Researcher: The target is the flagellar motor protein MotB from Burkholderia, possibly just one domain of it: MMATIGRTIAASVPGAYVQVVGYTDNVPAGAISRGNNQALSEARAREVARIFAAAGVPMQNISATGQGDADPLADNGTAPGRSRNRRVEVTVSN

The starting binder is a nanobody, numbered sequentially along its chain: QVQLVESGGGLVQAGGSLRLSCAVSGRTGIPLGMGWFRQAPGKEREFVAGINLLVGSTYVADSAKGRFTISRDNAKNSVYLQMDSLKPEDTALYYCAASNKIILYDDGPEIPVSYWGQGTQVTVSS

Predicted starting complex, target first:
């Protein structure tokens, strides 16, 4: 799925800038604190960026960052809500 | 900021045609998809037609299939809704919608509406 998205961006919007932002739910990723969720969100964004780069999006046009458990889309008190908060958002611009 | 500007609405007799236009202005995103929604008085906003701007595929809601056609201007970030064989039940405020975002979840991607236009009125008289 992600590789197909990356190939489509590279072919259809040459020169596009691609912003990749990772997010988590509010459950700590490790033994301690929000710091681990920040690192997890960054790792998610980097993995997507790596796949986009391999699919042909120029590396200099990709920004990958993490926002930890910021900006929840849904209720972190429920399993479905937490699933919606565990996400990567991809924005394409030129 | 992205802005969507609709045009082409108006009053038309049943059986007639209208062509709606939607232009994207602003410099902070490339629309990945565009489409049209409509809202009749007392009803919820409903999807009418959409186009994936990356690959050009289109989808038209069942209520409009065979009558409405969505298309794009390849030189501009603009889309058109050609509405033929109009019926009184097509009377509604028609909104252009655009997305510049893909959300990747564990169970698949989603392309949410990112921007809405102000709407253009279509009124079909009997």
């Amino acid at each position: 799925m992600m590789a197909t998205i990356g190939r489509t961006i590279a072919a259809s919007v040459p020169g596009a800038y691609v912003q990749v932002v990772g997010y988590t739910d509010n459950v700590p990723a490790g033994a301690i604190s929000r710091g681990n969720n920040q690192a997890l969100s960054e790792a998610r964004a980097r993995e997507v960026a790596r796949i986009f780069a391999a699919a042909g999006v120029p590396m200099q046009n990709i920004s990958a960052t993490g926002q930890g458990d910021a900006d929840p889309l849904a209720d972190n008190g429920t399993a479905p809500g937490r699933s919606r908060n565990r996400r990567v958002e991809v924005t394409v611009s030129n | 900021q992205v802005q969507l500007v609709e045009s082409g609405g108006g009053l038309v007799q049943a059986g007639g045609s209208l062509r709606l236009s939607c232009a994207v202005s602003g410099r902070t995103g490339i629309p990945l998809g565009m489409g049209w929604f409509r809202q009749a008085p007392g009803k919820e906003r409903e999807f009418v037609a959409g186009i994936n701007l990356l690959v050009g595929s289109t989808y038209v809601a069942d209520s409009a299939k065979g009558r409405f056609t969505i298309s794009r201007d390849n030189a501009k970030n603009s889309v058109y809704l050609q509405m033929d064989s109009l019926k009184p039940e097509d009377t509604a405020l028609y909104y252009c919608a655009a997305s510049n975002k893909i959300i990747l979840y564990d169970d698949g991607p989603e392309i949410p509406v990112s921007y809405w236009g102000q709407g253009t009125q279509v009124t079909v008289s009997s």

Where does it sit?

Modeller: All structures and binding outcomes here are computed rather than measured. The binder's CDR3 loop runs along a target strand, making backbone hydrogen bonds to Val88, Val90 and Val92, and salt bridges to nearby Arg86 and Glu89. CDR1 rests on the target's Val92, and CDR2 meets its N-terminal helix at Thr8. Each step mutates the best binder so far, the parent.

Researcher: Take valine 55 to leucine in CDR2, with isoleucine 102 to leucine and isoleucine 111 to leucine in CDR3. Stronger or weaker?

Modeller: Stronger, by prediction, so this becomes the parent. Unlike valine, Leu55 reaches the target's Met1, Thr4 and Ile5. Leu102 keeps its backbone bond to the target's Val90 and also meets Ile5, while position 111 has no steady contact either way. Extra hydrophobic packing plausibly outweighs a lost backbone bond from the binder's Asn100, though no mutation can take sole credit.

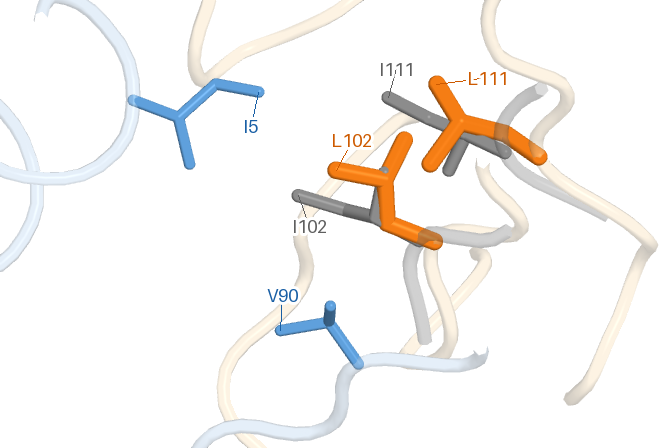
Isoleucines 102 and 111 to leucine, with target Ile5 and Val90; old side chains are gray, new ones orange and target residues blue. Here and below, any dashes link polar atoms that lie close in one sampled model; some don't hold up in repeat predictions, and the text doesn't count them.

Researcher: After leucine 54 to histidine in CDR2 and asparagine 100 to tyrosine in CDR3, how well does it bind?

Modeller: Probably less well, the model says. Leu54 lies against the target's Ile5 and Thr8, hydrogen-bonding to Thr8 through its backbone. The more polar histidine keeps only Ile5, which may explain the drop. Tyr100, like asparagine, merely grazes the target strand.

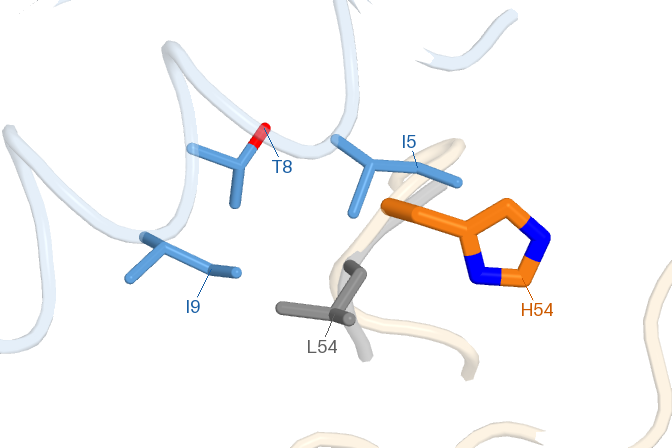
Leucine 54 to histidine, with target Ile5, Thr8 and Ile9.

Researcher: Would asparagine 100 to threonine and tyrosine 105 to isoleucine, both in CDR3, hurt binding?

Modeller: No, they are predicted to help, and both carry forward. Thr100 stays at the fringe of the strand. Ile105 gives up tyrosine's hydrogen bond to the target's Arg84 but still rests against Arg84 and Arg87, whose long carbon stems can accommodate a nonpolar neighbour. The binder's Ile103 shifts its packing from target Glu89 to Leu73. These contacts don't clearly explain the gain.

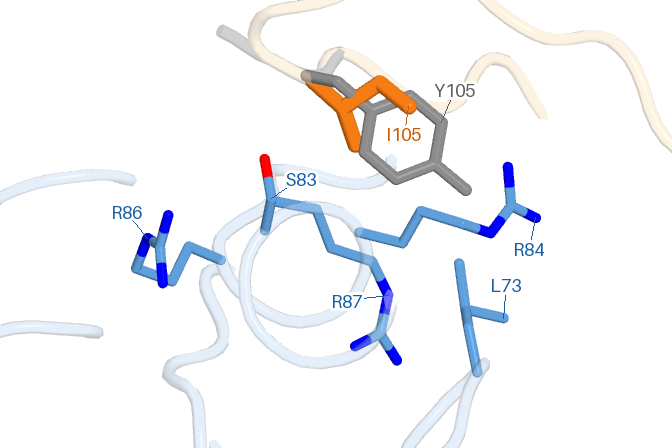
Tyrosine 105 to isoleucine, with target Leu73, Arg84, Arg86 and Arg87.

Researcher: Does leucine 54 to alanine make a stronger or weaker binder?

Modeller: A weaker one, as modelled. Alanine keeps the backbone bond to the target's Thr8 and even picks up Ile5, so the contacts don't account for it. Perhaps leucine's bulk helps support CDR2.

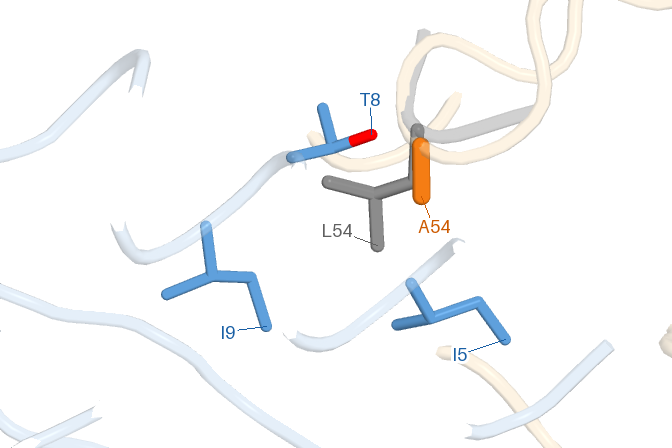
Leucine 54 to alanine, with target Ile5, Thr8 and Ile9.

Researcher: How does it bind after leucine 55 to isoleucine?

Modeller: Less well than the parent, by prediction. Leucine sits snugly against the target's Met1, Thr4 and Ile5, whereas isoleucine loses Met1 and only skims the other two. They are isomers, so shape seems to matter: isoleucine, like the original valine, branches next to the backbone, while leucine carries its bulk farther out.

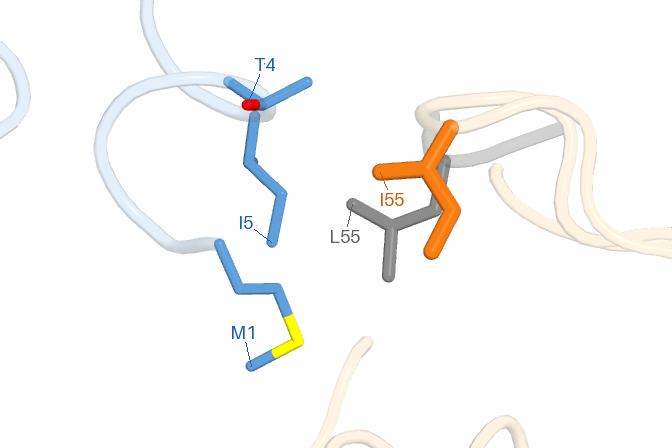
Leucine 55 to isoleucine, with target Met1, Thr4 and Ile5.

Researcher: Would it hurt to combine isoleucine 30 to phenylalanine in CDR1 with isoleucine 103 to valine and glutamate 110 to serine in CDR3?

Modeller: Yes, it's predicted to hurt. Ile30 touches the target's Val13, Val92, Ser93 and Asn94, with a backbone bond to Val92; the larger phenylalanine retains only Val13. The shorter Val103 keeps the target's Arg87 but loses Leu73. Ser110 cannot replace glutamate's salt bridge to the target's Arg84. Any of these losses could contribute.

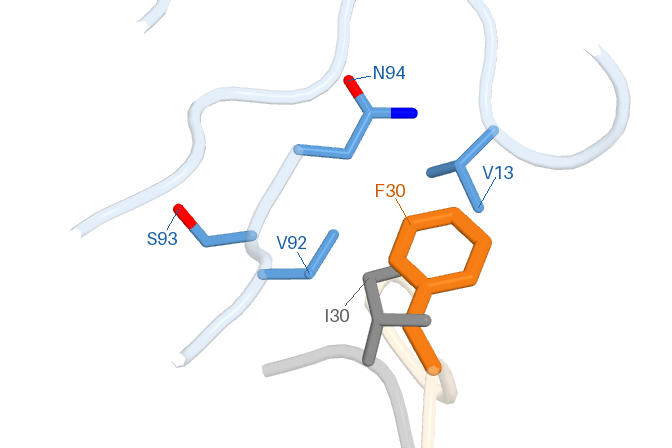
Isoleucine 30 to phenylalanine, with target Val13, Val92, Ser93 and Asn94.

Researcher: With lysine 101 to glutamate and isoleucine 105 to valine in CDR3, is it stronger or weaker?

Modeller: Far weaker, in the prediction. Lys101 forms a salt bridge with the target's Glu89, and glutamate puts two negative charges side by side instead. Val105 keeps the target's Arg84 but falls short of Arg87. Repulsion is the likelier culprit, though the mutations aren't separated.

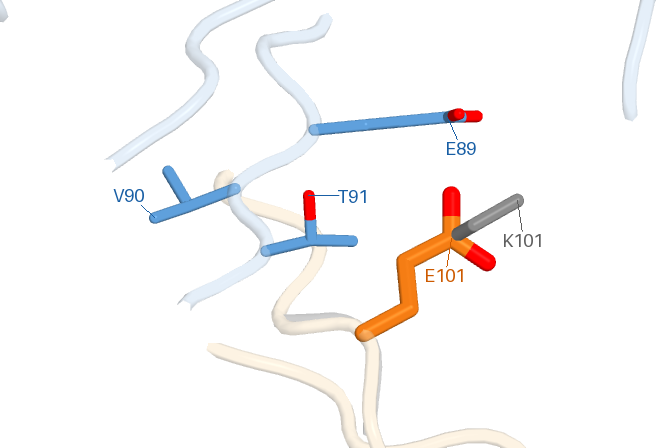
Lysine 101 to glutamate, with target Glu89, Val90 and Thr91.

Researcher: How does it fare after leucine 55 to serine, isoleucine 105 to phenylalanine and glutamate 110 to isoleucine?

Modeller: Probably worse, going by the model. Small, polar Ser55 lets go of the target helix, and uncharged Ile110 just brushes the target's Arg84, without a salt bridge. Phe105 keeps both target arginines and adds Leu73, but the binder's Ile103 loses that same contact. The losses apparently dominate.

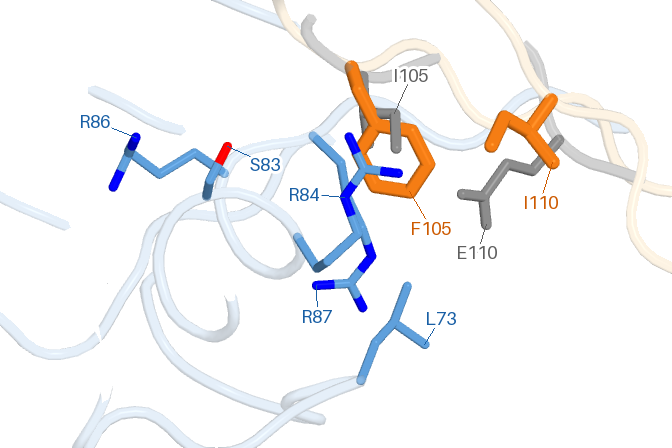
Isoleucine 105 to phenylalanine and glutamate 110 to isoleucine, with target Leu73, Arg84, Arg86 and Arg87.

Researcher: Would valine 113 to phenylalanine, late in CDR3, hurt?

Modeller: No, the model expects no real effect, and the parent stays. Neither side chain makes steady contact with the target, so the ring seems to have nothing there to grip.

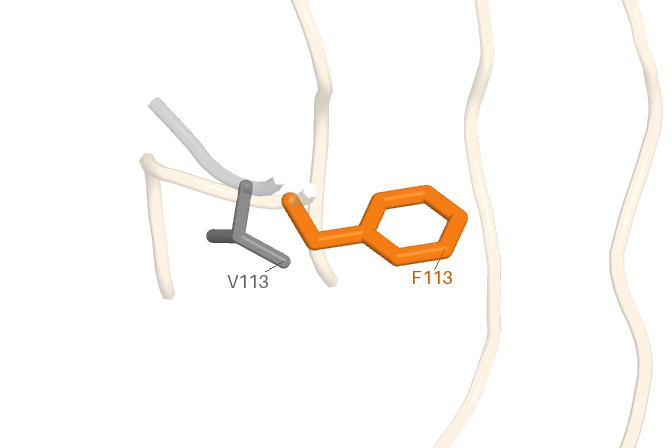
Valine 113 to phenylalanine, with no target residue near enough to draw.

Researcher: Would you call isoleucine 30 to methionine, with leucine 104 to isoleucine in CDR3, stronger or weaker?

Modeller: Weaker, as computed. Flexible Met30 holds the target's Val13 and Val92 but releases Ser93 and Asn94. Leu104 bridges the target's helix and strand, touching Met2 and Val90; isoleucine loses Val90. Both backbone bonds survive, which points to poorer side-chain fit at one or both positions.

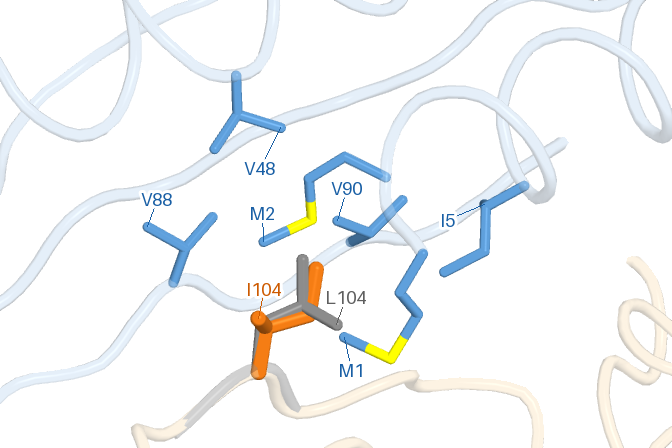
Leucine 104 to isoleucine, with target Met2, Val48, Val88 and Val90.

Researcher: How well does it bind after leucine 54 to asparagine and leucine 55 to phenylalanine?

Modeller: Much less well, the prediction says. Asn54 loses the backbone bond to the target's Thr8 and meets Ser12 instead. Phe55 leaves the target's Met1, Thr4 and Ile5 for Thr8. CDR2 seems to slide along the helix, perhaps because the ring doesn't fit where leucine does.

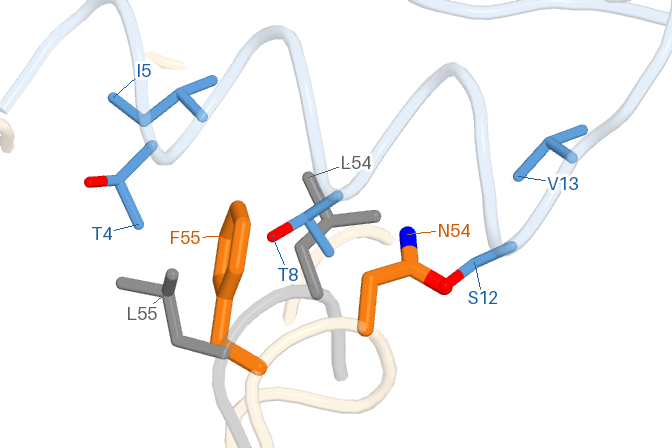
Leucine 54 to asparagine and leucine 55 to phenylalanine, with the old binder overlaid on the new pose beside target Thr4, Ile5, Thr8 and Ser12.

Researcher: Would leucine 55 to histidine, lysine 101 to aspartate and isoleucine 105 to valine hurt?

Modeller: Yes, they are predicted to hurt badly. The model cannot place this binder reliably, so its contacts are unknown. Giving up leucine's fit on the helix and putting an acid where lysine pairs with the target's Glu89 are plausible causes, and the smaller Val105 may add to them.

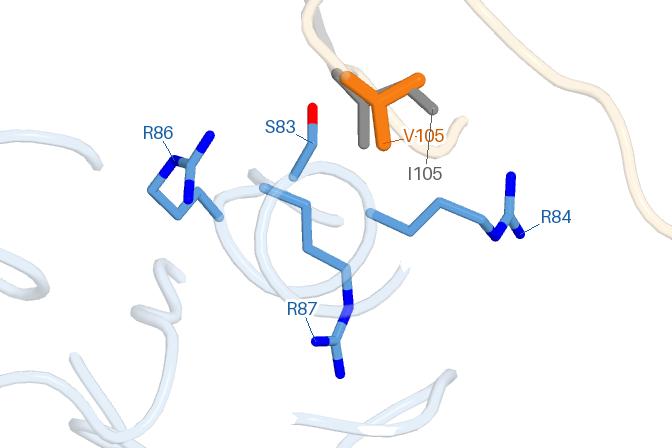
Isoleucine 105 to valine, with target Ser83, Arg84, Arg86 and Arg87.

Researcher: Is isoleucine 30 to arginine stronger or weaker?

Modeller: Predicted weaker. Arginine keeps the target's Val13 and the packing and backbone bond at Val92. It hydrogen-bonds to the target's Asn94 but no longer lies against that residue or Ser93. Together with phenylalanine and methionine, this suggests the spot prefers a compact hydrophobic side chain.

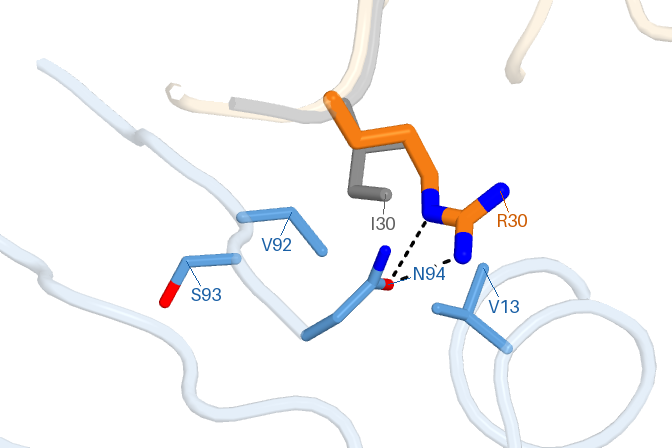
Isoleucine 30 to arginine, with target Val13, Val92, Ser93 and Asn94.

Researcher: After leucine 32 to phenylalanine in CDR1 and leucine 102 to phenylalanine, how well does it bind?

Modeller: Probably far less well, as modelled. Each ring touches more of the target: Phe32 adds Val90 to Val92, and Phe102 adds Met2 to Ile5. But the binder's Leu54 loses its bond to target Thr8, and its Leu55 loses target Thr4 and Ile5. The added bulk may lever CDR2 off the helix.

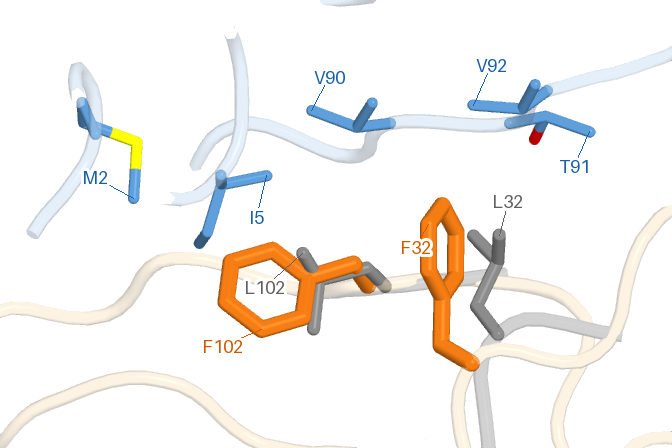
Leucines 32 and 102 to phenylalanine, with target Met2, Ile5, Val90 and Val92.

Researcher: Would glycine 29 to leucine in CDR1 hurt?

Modeller: No, it is expected to help, actually, and this becomes the parent. Both residues only graze the target's Val92 and Ser93, so contacts don't explain the gain. Replacing flexible glycine might steady the loop beside the binder's Ile30.

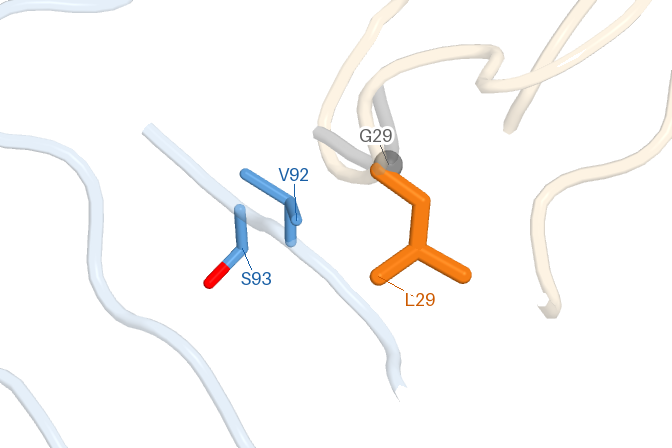
Glycine 29 to leucine, with target Val92 and Ser93.

Researcher: Take leucine 29 to phenylalanine, leucine 55 to arginine and threonine 100 to arginine. Stronger or weaker?

Modeller: Much weaker, by prediction. Phe29 loses even leucine's light touch on the target, and Arg100 remains marginal along the strand. Arg55 swaps close packing for glancing contact with the target's Met1 and Ile5. A charge on that largely nonpolar patch is a likely cost, though it isn't isolated.

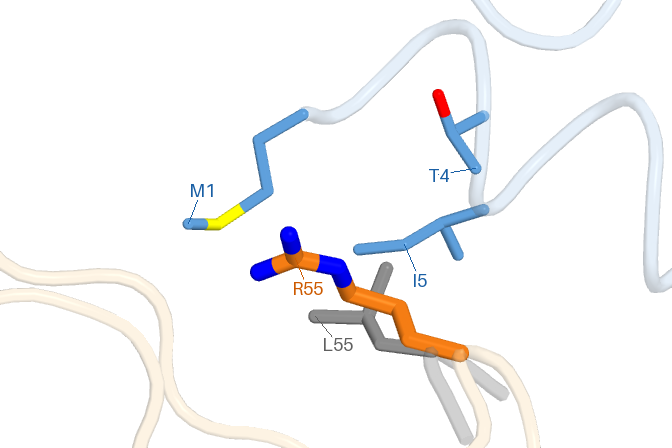
Leucine 55 to arginine, with target Met1, Thr4 and Ile5.

Researcher: How does it bind after leucine 53 to isoleucine in CDR2 and leucine 104 to valine?

Modeller: Less well, the model expects. Position 53 only skims the target's Thr8 either way. Val104 keeps the target's Met2 and the backbone bond to Val88, but stops packing against Val88. As with isoleucine there, branching near the backbone may cost it reach.

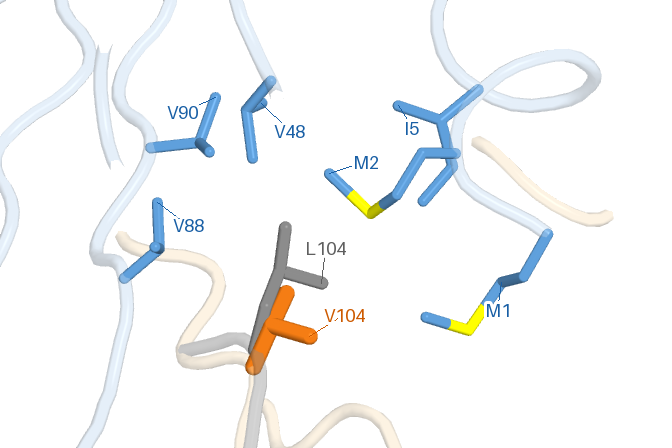
Leucine 104 to valine, with target Met2, Val48, Val88 and Val90.

Researcher: Would isoleucine 105 to tyrosine, restoring the original residue, hurt?

Modeller: No, predicted binding is about the same, so Ile105 stays. Tyrosine rests on both target arginines and regains its hydrogen bond to Arg84, while the binder's Ile103 trades target Leu73 for Glu89. Either residue seems acceptable, hinting that the earlier gain owed something to Thr100, although the parent has changed since.

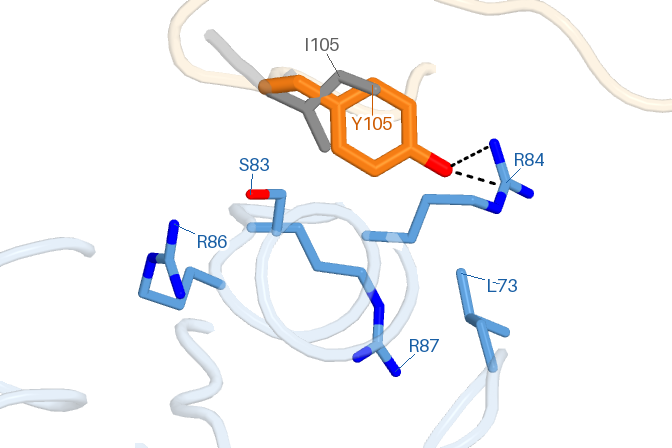
Isoleucine 105 to tyrosine, with target Leu73, Arg84, Arg86 and Arg87.

Researcher: With isoleucine 30 to valine and leucine 32 to arginine, is it stronger or weaker?

Modeller: Far weaker, as computed, with no trustworthy placement from which to read contacts. In the parent, both residues lean on the target's Val92. Shortening one and charging the other could undo that hydrophobic cluster.

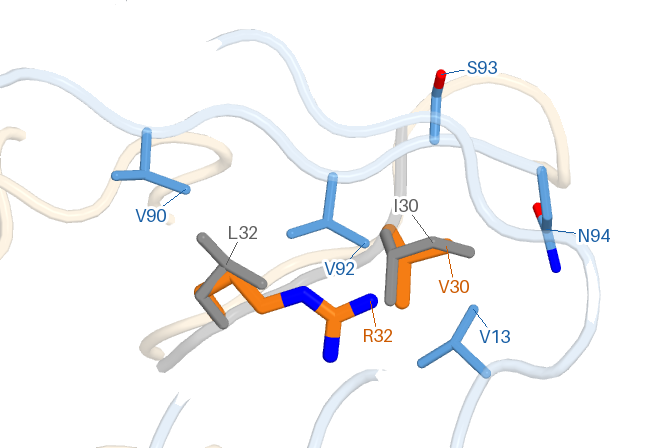
Isoleucine 30 to valine and leucine 32 to arginine, with target Val13, Val90, Val92 and Ser93.

Researcher: Which design comes out best overall?

Modeller: The parent carrying Leu29, Leu55, Thr100, Leu102, Ile105 and Leu111. It is predicted to bind far better than the start, with a confidently modelled interface. Its sequence is: QVQLVESGGGLVQAGGSLRLSCAVSGRTLIPLGMGWFRQAPGKEREFVAGINLLLGSTYVADSAKGRFTISRDNAKNSVYLQMDSLKPEDTALYYCAASTKLILIDDGPELPVSYWGQGTQVTVSS

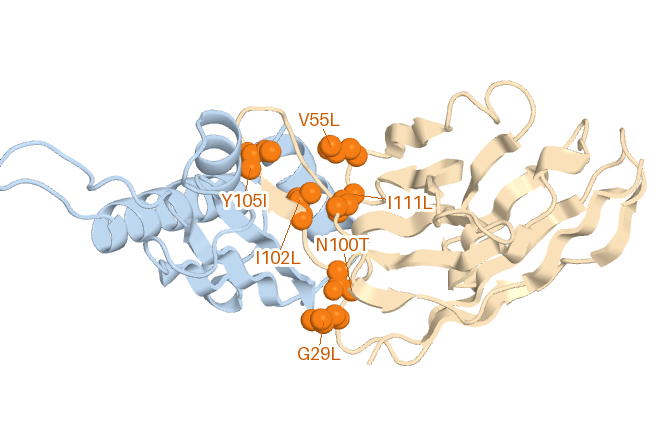
The final complex, with the target pale blue, the binder pale orange and side chains that differ from the start as orange spheres.

Researcher: So what does this target want from a binder?

Modeller: The predictions favor backbone pairing along the target strand, with binder positions 104, 102 and 30 bonding to Val88, Val90 and Val92. Around that they favor well-fitted aliphatic side chains. Leucines at 54, 55, 102 and 104 cover the target's N-terminal helix, while Ile30 and Leu32 enclose its Val92. Ile103 meets the target's Leu73 and Arg87, and isoleucine or tyrosine at 105 lies against its Arg84 and Arg87. Opposite charges complete the site: binder Lys101 with target Glu89, and binder Glu110 with target Arg84. Leucine is also favored over glycine at 29, for unclear reasons.

The predictions argue against small, polar or charged replacements at 54 and 55, and against isoleucine at 55 or longer side chains at 30. With less certainty, since these mutations come in combinations, they disfavor acids at 101, isoleucine or valine at 104, and rings at 32, 55 or 102. On this surface, fit seems to count for more than size.